# Side-chain swaps in a minibinder against a phage head-tail joining protein

The starting design is a helical, 92-residue minibinder that lays its second and third helices against the target, a phage head-tail joining protein domain-containing protein.

Target sequence: MADLLRQGAQWLEQQRTTCCSSPVAYRRPPDSVTVNATYGKTDVEMADESGLTVRSHVTDFLILASELGFGPKQGDQIVADGRVYEVIYLAGEGPWRWSDPYRTTFRIHTKDTTPQSEP

Starting binder: SERLRREFEDVEEFAEALEEMASELLAEIRREAREEGISREDVLEWLRDLREFIRDLVDQFERMLGSKDAAKLREAAKRVLKSLEEEYRELQ

Co-folded model of the target and the binder:
């Protein structure tokens, strides 16, 4: 039986998949699969050289778990919009967390590791 | 193009639905917390997940449509995110 919280979460996920997802390549060599993903972010806090707290973020990818079919691992790669992102370990969360309380969608933490073009 | 105009109209409807849905969800979260249907930690986590999800969706709509065409959605999202942030802080 769906309750109001579940219905709201399902409605949001439907909007994400309908309007805000596009295909990316998820790579764990030698394997690569094309899945639909949405960009996201997770805020992190860090200290600058002066000791002041600075808010920043990591780039997340939201991917339906049933579409990916396996758990993300640190070191996996996601190729999106001509850039290469590497799945990273985020302190306190690991390489991913559930994006929703119903455990349908991975929120995968990454950093952009796209190689610089050479002359 | 005609497709982008259609998506813009859907975005304005999304903005209205987002505020209505957020109001209903926040009321339900408060009700469940009072009745001990979910723990305080679960409520805080639910609020964080909801805020991040809404921010992510709105950012993607703005990226696809441009700031001008997503302006009403951004304003609705600001109100929703402010309400969720206030609830999160009150529960911490």
């Amino acid at each position: 039986m769906a309750d109001l919280l579940r219905q709201g979460a399902q409605w949001l996920e439907q909007q994400r998949t309908t309007c805000c997802s596009s295909p990316v390549a998820y790579r764990r060599p030698p394997d690569s699969v094309t899945v639909n993903a949405t960009y996201g972010k997770t805020d992190v806090e860090m200290a600058d050289e002066s000791g002041l707290t600075v808010r920043s973020h990591v780039t997340d990818f939201l991917i339906l778990a049933s579409e990916l079919g396996f758990g993300p691992k640190q070191g996996d790669q996601i190729v999106a919009d001509g850039r290469v992102y590497e799945v990273i370990y985020l302190a306190g969360e690991g390489p991913w967390r559930w994006s929703d309380p119903y455990r349908t969608t991975f929120r995968i933490h990454t950093k952009d590791t796209t190689p610089q073009s050479e002359p | 193009s005609e497709r982008l105009r259609r998506e813009f109209e859907d975005v304005e409807e999304f903005a209205e639905a987002l505020e209505e849905m957020a109001s209903e969800l926040l009321a339900e979260i408060r009700r469940e917390a009072r009745e001990e249907g979910i723990s305080r930690e679960d409520v805080l986590e639910w609020l964080r997940d909801l805020r991040e999800f809404i921010r992510d969706l709105v950012d993607q709509f703005e990226r696809m449509l441009g700031s001008k065409d997503a302006a009403k959605l951004r304003e609705a999202a600001k109100r929703v995110l402010k309400s969720l942030e206030e609830e999160y802080r009150e529960l911490q």

Binder helix 2 offers mostly hydrophobic side chains to the target's helical stretch from Leu4 to Gln15. Helix 3 continues that packing toward target Cys20 and Tyr39, and forms salt bridges with target Asp43, Asp81, Arg97 and Arg107. All structures and outcomes here are computed predictions, not measurements. Each step alters the template, meaning the best binder so far, and is compared with it.

1. Glutamine 60 to aspartate changes a helix 3 residue that packs against target Cys20 and Tyr39. The predicted effect on binding is strongly negative, and the template stays. The variant finds no reliable placement on the target. A short, charged side chain probably suits this partly nonpolar spot poorly.

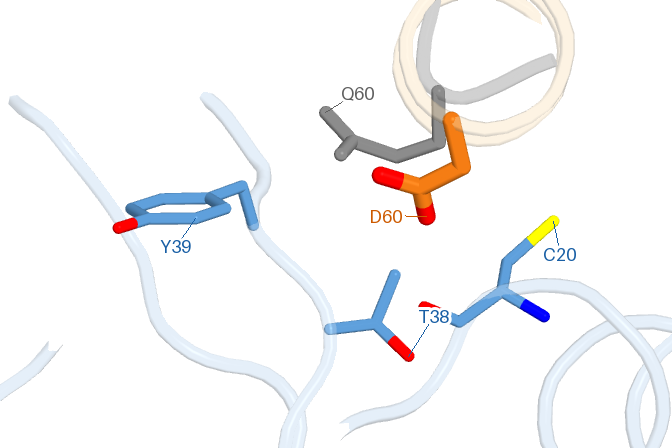
Glutamine 60 to aspartate, overlaid on the earlier pose by target Cys20, Thr38 and Tyr39, with the old side chain gray, the new orange and target residues blue. The close-ups each come from a single predicted structure, whose polar contacts are dashed; the text goes by what most predictions agree on, which may be fewer bonds.

2. Alanine 17 to lysine lengthens a helix 2 residue resting on target Trp11. The computed binding call is essentially no change, so alanine stays. Lysine also rests on Trp11, presumably through its hydrocarbon stem, with its charge in solvent.

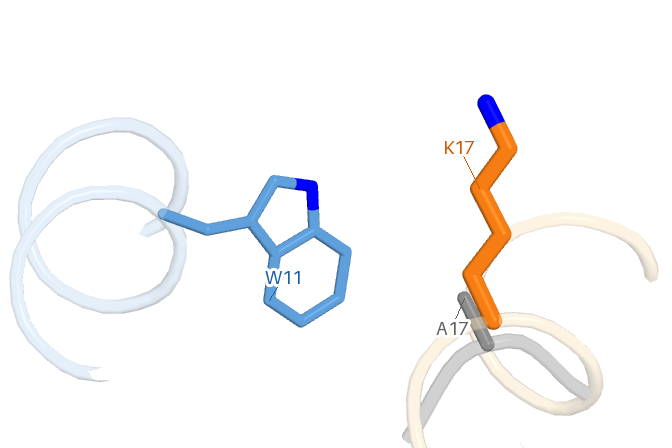
Alanine 17 to lysine, beside target Trp11.

3. Leucine 25 to arginine alters helix 2 where it covers target Leu5 and Gly8. The swap is a major setback for predicted binding and is dropped. The complex no longer settles convincingly, probably because a charge is costly to bury on this hydrophobic patch.

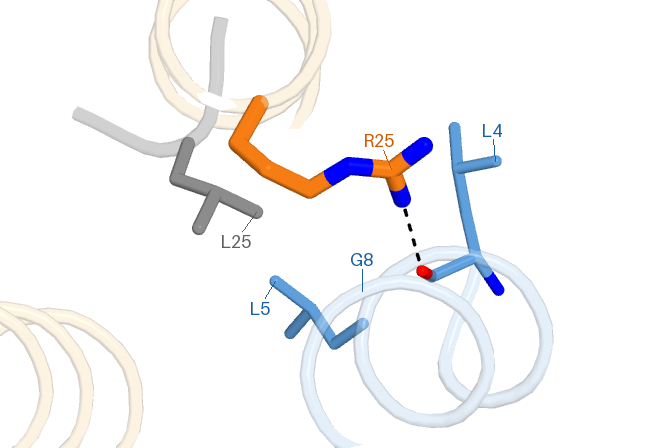
Leucine 25 to arginine, near target Leu4, Leu5 and Gly8.

4. Glutamate 52 to aspartate shortens a helix 3 acid that pairs with target Arg97 and Arg107. It produces much tighter modelled binding and enters the template. Aspartate keeps only the Arg97 salt bridge, so the contacts do not explain the gain. Perhaps the shorter side chain holds its charge in place with less flexibility.

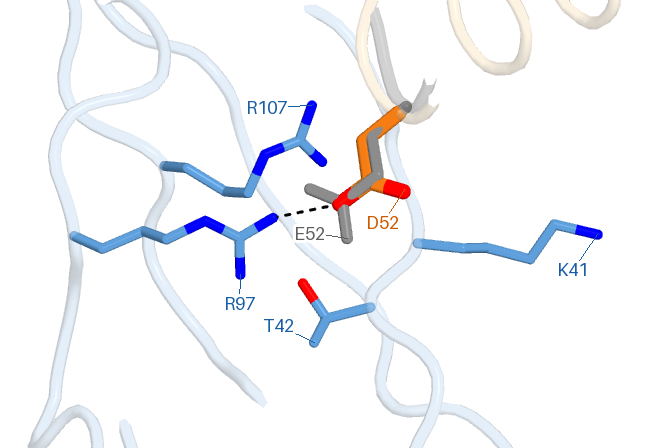
Glutamate 52 to aspartate, among target Lys41, Thr42, Arg97 and Arg107.

5. Arginine 3 to methionine, leucine 25 to alanine and arginine 48 to lysine come together. Binder Arg3 has no lasting target contact, Leu25 covers target Leu5 and Gly8, and Arg48 pairs with target Glu93 while lying against the like-charged Arg97. The model suggests lower affinity, and none is kept. Met3 stays clear, Ala25 only grazes target Leu5, and Lys48 hardly reaches Glu93. Lost packing or the lost salt bridge could be responsible.

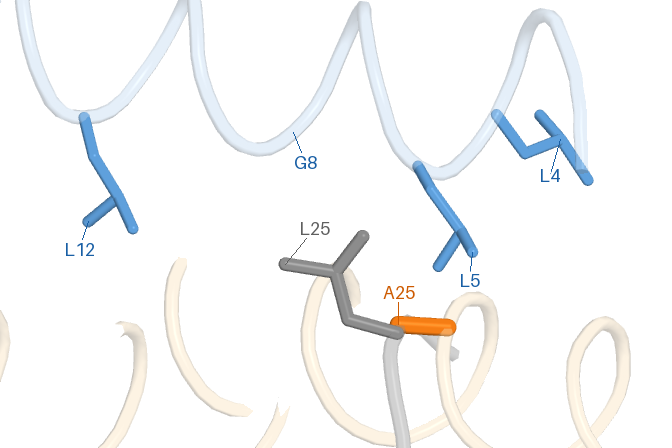
Leucine 25 to alanine, near target Leu4, Leu5, Gly8 and Leu12.

6. Aspartate 49 to serine removes a helix 3 charge that pairs with target Arg97 and touches Ser99. The predicted effect is positive, and serine joins the template. It packs on target Pro101, while binder Glu45 gains a salt bridge to target Arg103 and Trp46 reaches target Ala9, though some packing elsewhere lapses. A small neutral residue may sit more comfortably by a loop carrying the target's own Asp100.

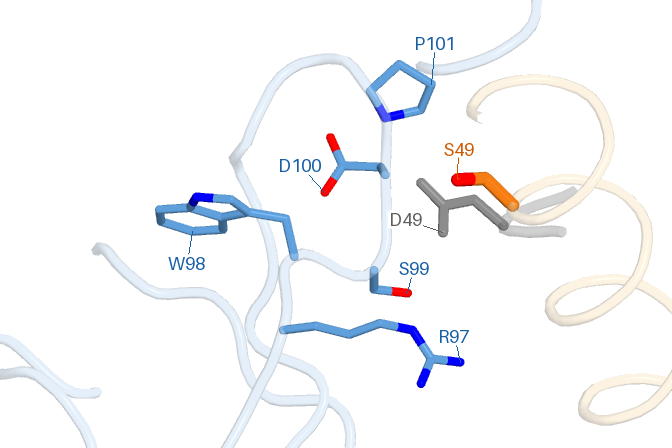
Aspartate 49 to serine, beside target Arg97 through Pro101.

7. Glutamine 60 to aspartate is tried on the current template, where glutamine still contacts target Cys20 and Tyr39. The computed call is a large loss, and glutamine stays. Aspartate touches Cys20 but misses Tyr39, and binder Met21 leaves target Gly8. As in step 1, reach and neutrality both seem to matter.

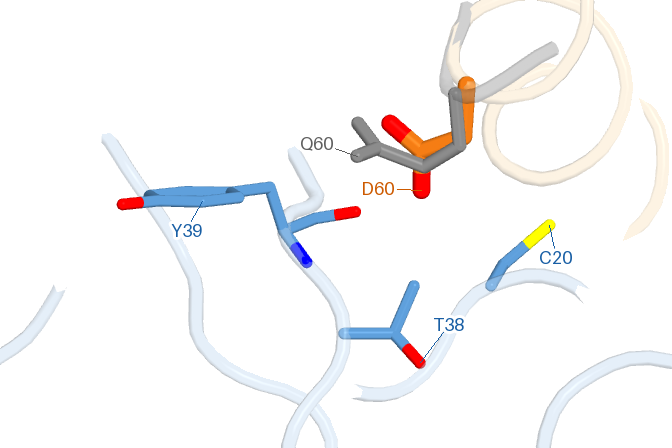
Glutamine 60 to aspartate, near target Cys20, Thr38 and Tyr39.

8. This step combines leucine 18 to methionine, phenylalanine 53 to serine and aspartate 59 to glutamine. Binder Leu18 brushes target Trp11 and Leu12, Phe53 packs on target Leu12 and Arg16, and Asp59 pairs with target Lys41. The set is a setback for predicted binding and is discarded. Met18 packs on Trp11, but Ser53 and Gln59 only skim Leu12 and Lys41, respectively. A polar group by the leucine or the missing salt bridge might account for it.

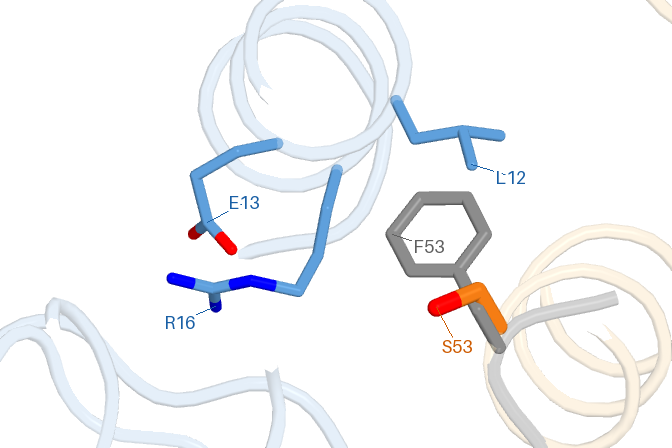
Phenylalanine 53 to serine, by target Leu12, Glu13 and Arg16.

9. Glutamate 24 to glutamine neutralizes a helix 2 residue that just brushes target Leu4. Modelled binding is about the same, so the template stands. Glutamine makes no lasting contact, suggesting that this position is peripheral.

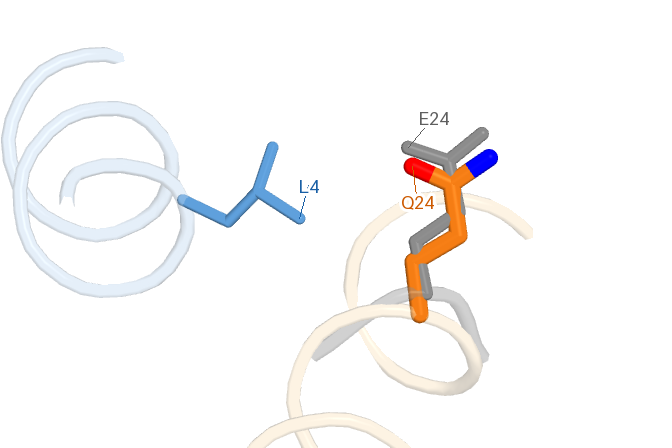
Glutamate 24 to glutamine, near target Leu4.

10. Serine 49 to arginine enlarges the residue against target Pro101. The model puts affinity far lower, and serine stays. Arginine packs on target Asp100 and Pro101 and hydrogen-bonds to the Asp100 backbone, but binder Glu45 loses target Arg103, and Met21 loses target Gly8. Its bulk, or its charge among the target's arginines, may unsettle the fit.

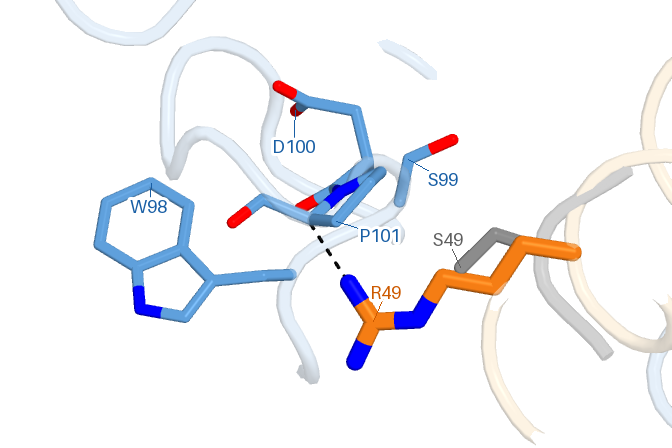
Serine 49 to arginine, beside target Trp98 through Pro101.

11. Phenylalanine 61 to serine removes a helix 3 ring from target Cys19 and Cys20. The predicted effect is strongly negative, and the swap is rejected. Serine makes no lasting contact, and the salt bridge from binder Glu45 to target Arg103 goes. Binder Leu4 moves onto Cys19, but apparently cannot replace the ring's hydrophobic cover.

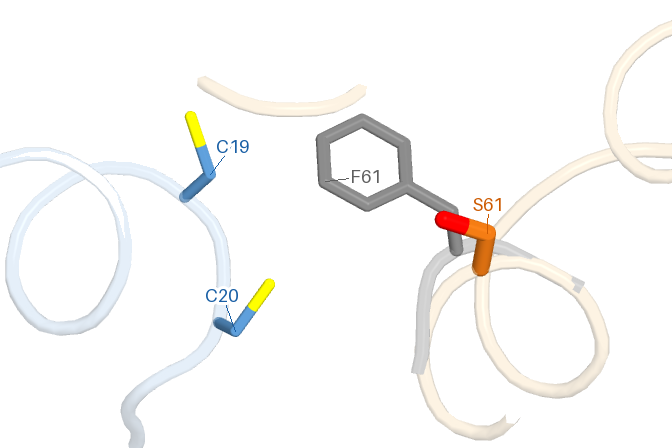
Phenylalanine 61 to serine, by target Cys19 and Cys20.

12. Alanine 17 to lysine returns, with alanine still against target Trp11. The computed call is no real change, and alanine remains. Lysine keeps that contact, and binder Arg55 gains a hydrogen bond to the target Lys41 backbone. Position 17 seems to have room to spare.

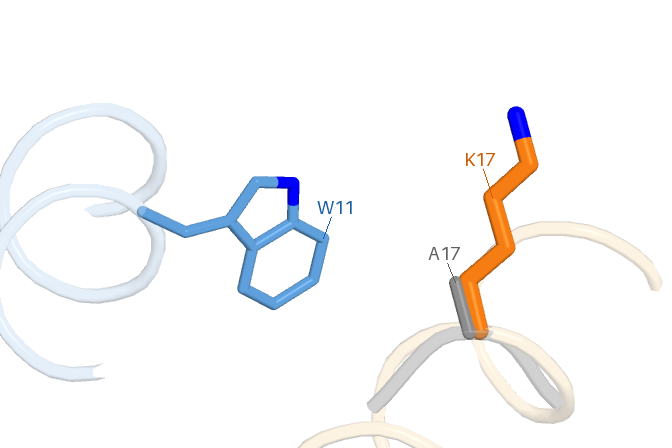
Alanine 17 to lysine, next to target Trp11.

13. Next come isoleucine 29 to tryptophan, arginine 55 to phenylalanine and methionine 64 to leucine. Binder Ile29 grazes target Leu5, Arg55 pairs with target Asp43, and Met64 brushes target Cys19 and Cys20. Together they are a severe setback for predicted binding and are dropped. No dependable binding arrangement emerges. Crowding by tryptophan and loss of the salt bridge are both plausible, but neither is isolated.

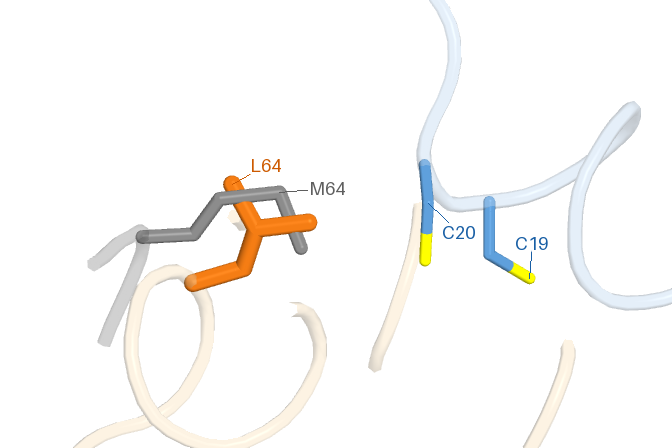
Methionine 64 to leucine, near target Cys19 and Cys20.

14. Glutamate 28 to phenylalanine changes a helix 2 residue packed on target Leu4 and Leu5. It produces much weaker modelled binding, so glutamate stays. The ring keeps those neighbours and adds target Met1, and helix 2 packs more widely, while binder Glu45 loses target Arg103. These contacts do not readily explain so large a drop.

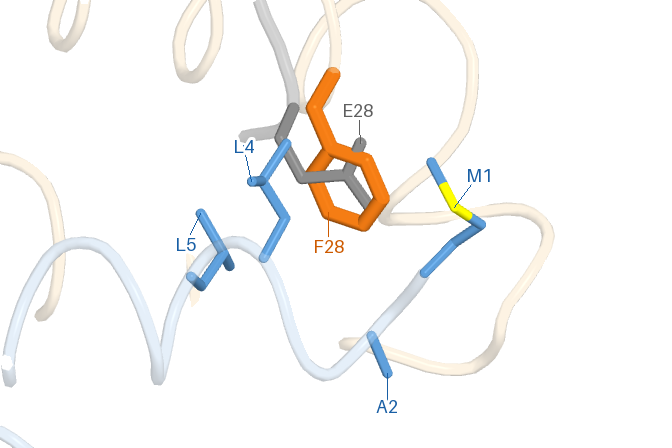
Glutamate 28 to phenylalanine, among target Met1, Ala2, Leu4 and Leu5.

15. Leucine 25 to methionine accompanies phenylalanine 53 to alanine and tyrosine 88 to tryptophan. Binder Leu25 covers target Leu5 and Gly8, Phe53 meets target Leu12 and Arg16, and Tyr88, on helix 4, has no lasting target contact. The model suggests higher affinity, and all three enter the template. Met25 extends its packing to Leu12, which Ala53 scarcely touches, and Trp88 stays clear. Binder Phe14 and Leu18 settle onto target Trp11, and Ile29 onto target Leu5. Methionine may fill space the ring vacates, though credit belongs to the set. Evidently the ring at 53 is dispensable in this combination.

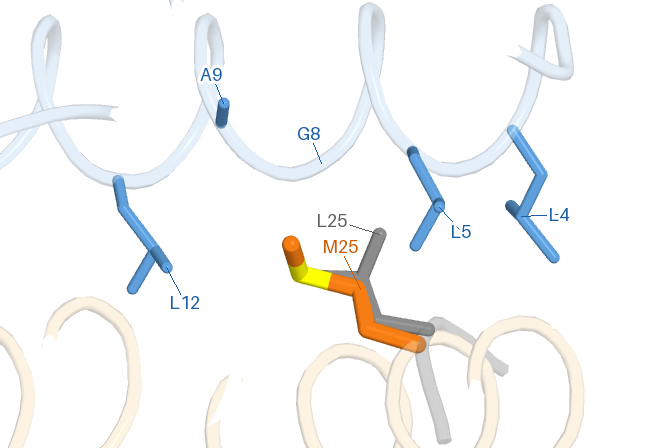
Leucine 25 to methionine, by target Leu4, Leu5, Gly8, Ala9 and Leu12.

16. Glutamate 45 to serine, arginine 48 to asparagine and glutamine 60 to serine all shorten helix 3 side chains. The originals pair with target Arg103, pair with target Glu93, and pack on target Cys20 and Tyr39, respectively. The predicted effect is negative, and the template holds. Ser45 and Asn48 lose touch, Ser60 retains only Cys20, and binder Asp56 leaves target Gly40 and Lys41. The polar network probably suffers in several places at once.

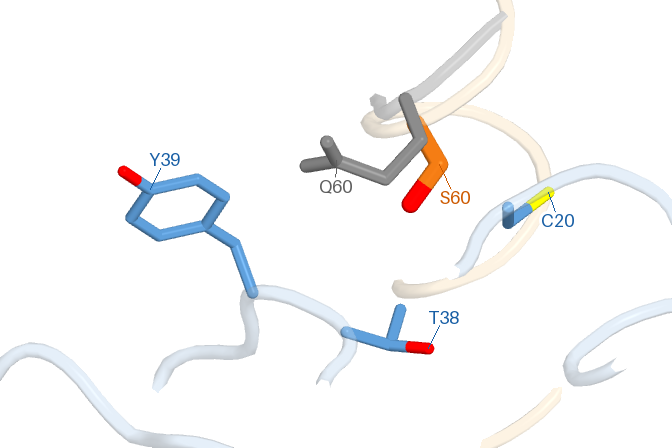
Glutamine 60 to serine, near target Cys20, Thr38 and Tyr39.

17. Phenylalanine 8 to tyrosine comes with glutamate 45 to arginine and aspartate 56 to alanine. Binder Phe8, in a loop, touches target Cys19, and Glu45 pairs with target Arg103. Binder Asp56 packs on target Gly40, hydrogen-bonds to the Lys41 backbone and pairs with Arg107. The computed call is a large loss, and nothing is kept. Tyr8 and Arg45 make no lasting contact, Ala56 just grazes target Tyr39, and binder Arg55 and Asp59 release target Lys41. Removing acids from this basic surface is a likely cause.

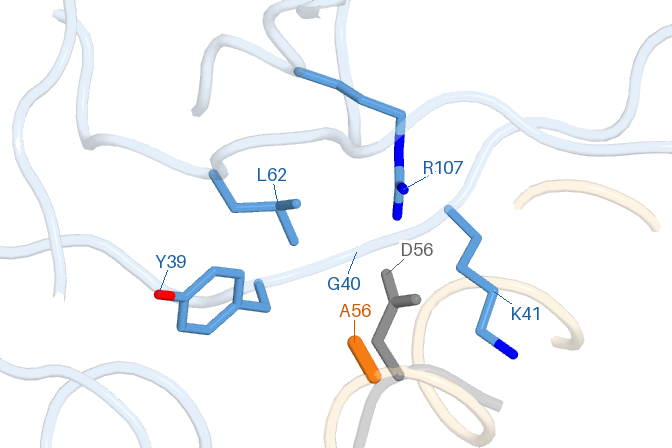
Aspartate 56 to alanine, among target Tyr39, Gly40, Lys41, Leu62 and Arg107.

18. This step joins leucine 4 to phenylalanine, glutamate 45 to aspartate and arginine 48 to tyrosine. The original residues meet target Cys19, Arg103 and Glu93, respectively. The combination is a setback for predicted binding and is set aside. Phe4 and Tyr48 lose contact, and Asp45 only brushes target Pro101. Both salt bridges disappear, suggesting that length matters here as well as charge.

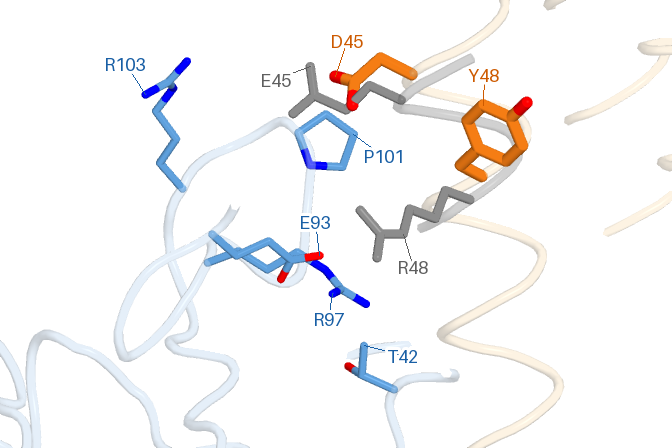
Arginine 48 to tyrosine and glutamate 45 to aspartate, near target Glu93, Arg97, Pro101 and Arg103.

19. Glutamate 7 to leucine alters a helix 1 residue that skims target Thr18 and Cys19. Modelled binding is essentially unaltered, and glutamate stays. Leucine packs on Cys19, but this edge contact apparently adds little.

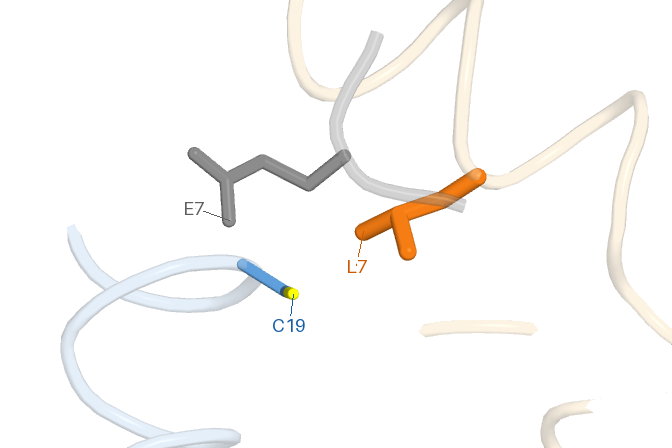
Glutamate 7 to leucine beside target Cys19, with the old binder laid onto the new pose.

The best design is the template from step 15, carrying Met25, Ser49, Asp52, Ala53 and Trp88. It is predicted to bind far better than the start, with a confidently modelled interface.

Final binder: SERLRREFEDVEEFAEALEEMASEMLAEIRREAREEGISREDVLEWLRSLRDAIRDLVDQFERMLGSKDAAKLREAAKRVLKSLEEEWRELQ

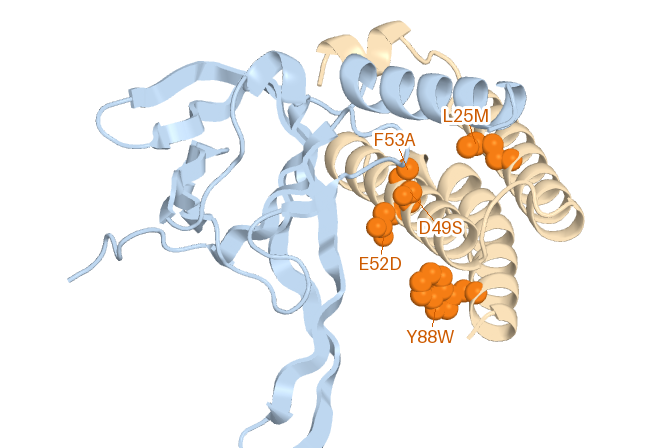
The final complex, with the target pale blue, the binder pale orange and side chains that differ from the start as orange spheres.

Against this target, the predictions favor hydrophobic cover for its helical surface. Binder position 25 wants a sizeable nonpolar side chain over target Leu5 and Gly8, with methionine favored in the set that includes Ala53. Binder Phe61 covers target Cys19 and Cys20, and a long, neutral Gln60 reaches target Tyr39. Binder Phe14, Met21 and Trp46 also pack extensively, though they were never varied.

Along helix 3, the predictions favor aspartate at 52 facing target Arg97, and a small neutral residue at 49 beside target Pro101. Combined swaps also support keeping binder Glu45, Arg48, Arg55, Asp56 and Asp59, opposite target Arg103, Glu93, Asp43, Arg107 and Lys41, respectively. Binder positions 7, 17 and 24 tolerate the swaps tried. The changes to avoid are arginine at 25 or 49, aspartate at 60, serine at 61 and phenylalanine at 28, where added contact comes with weaker predicted binding.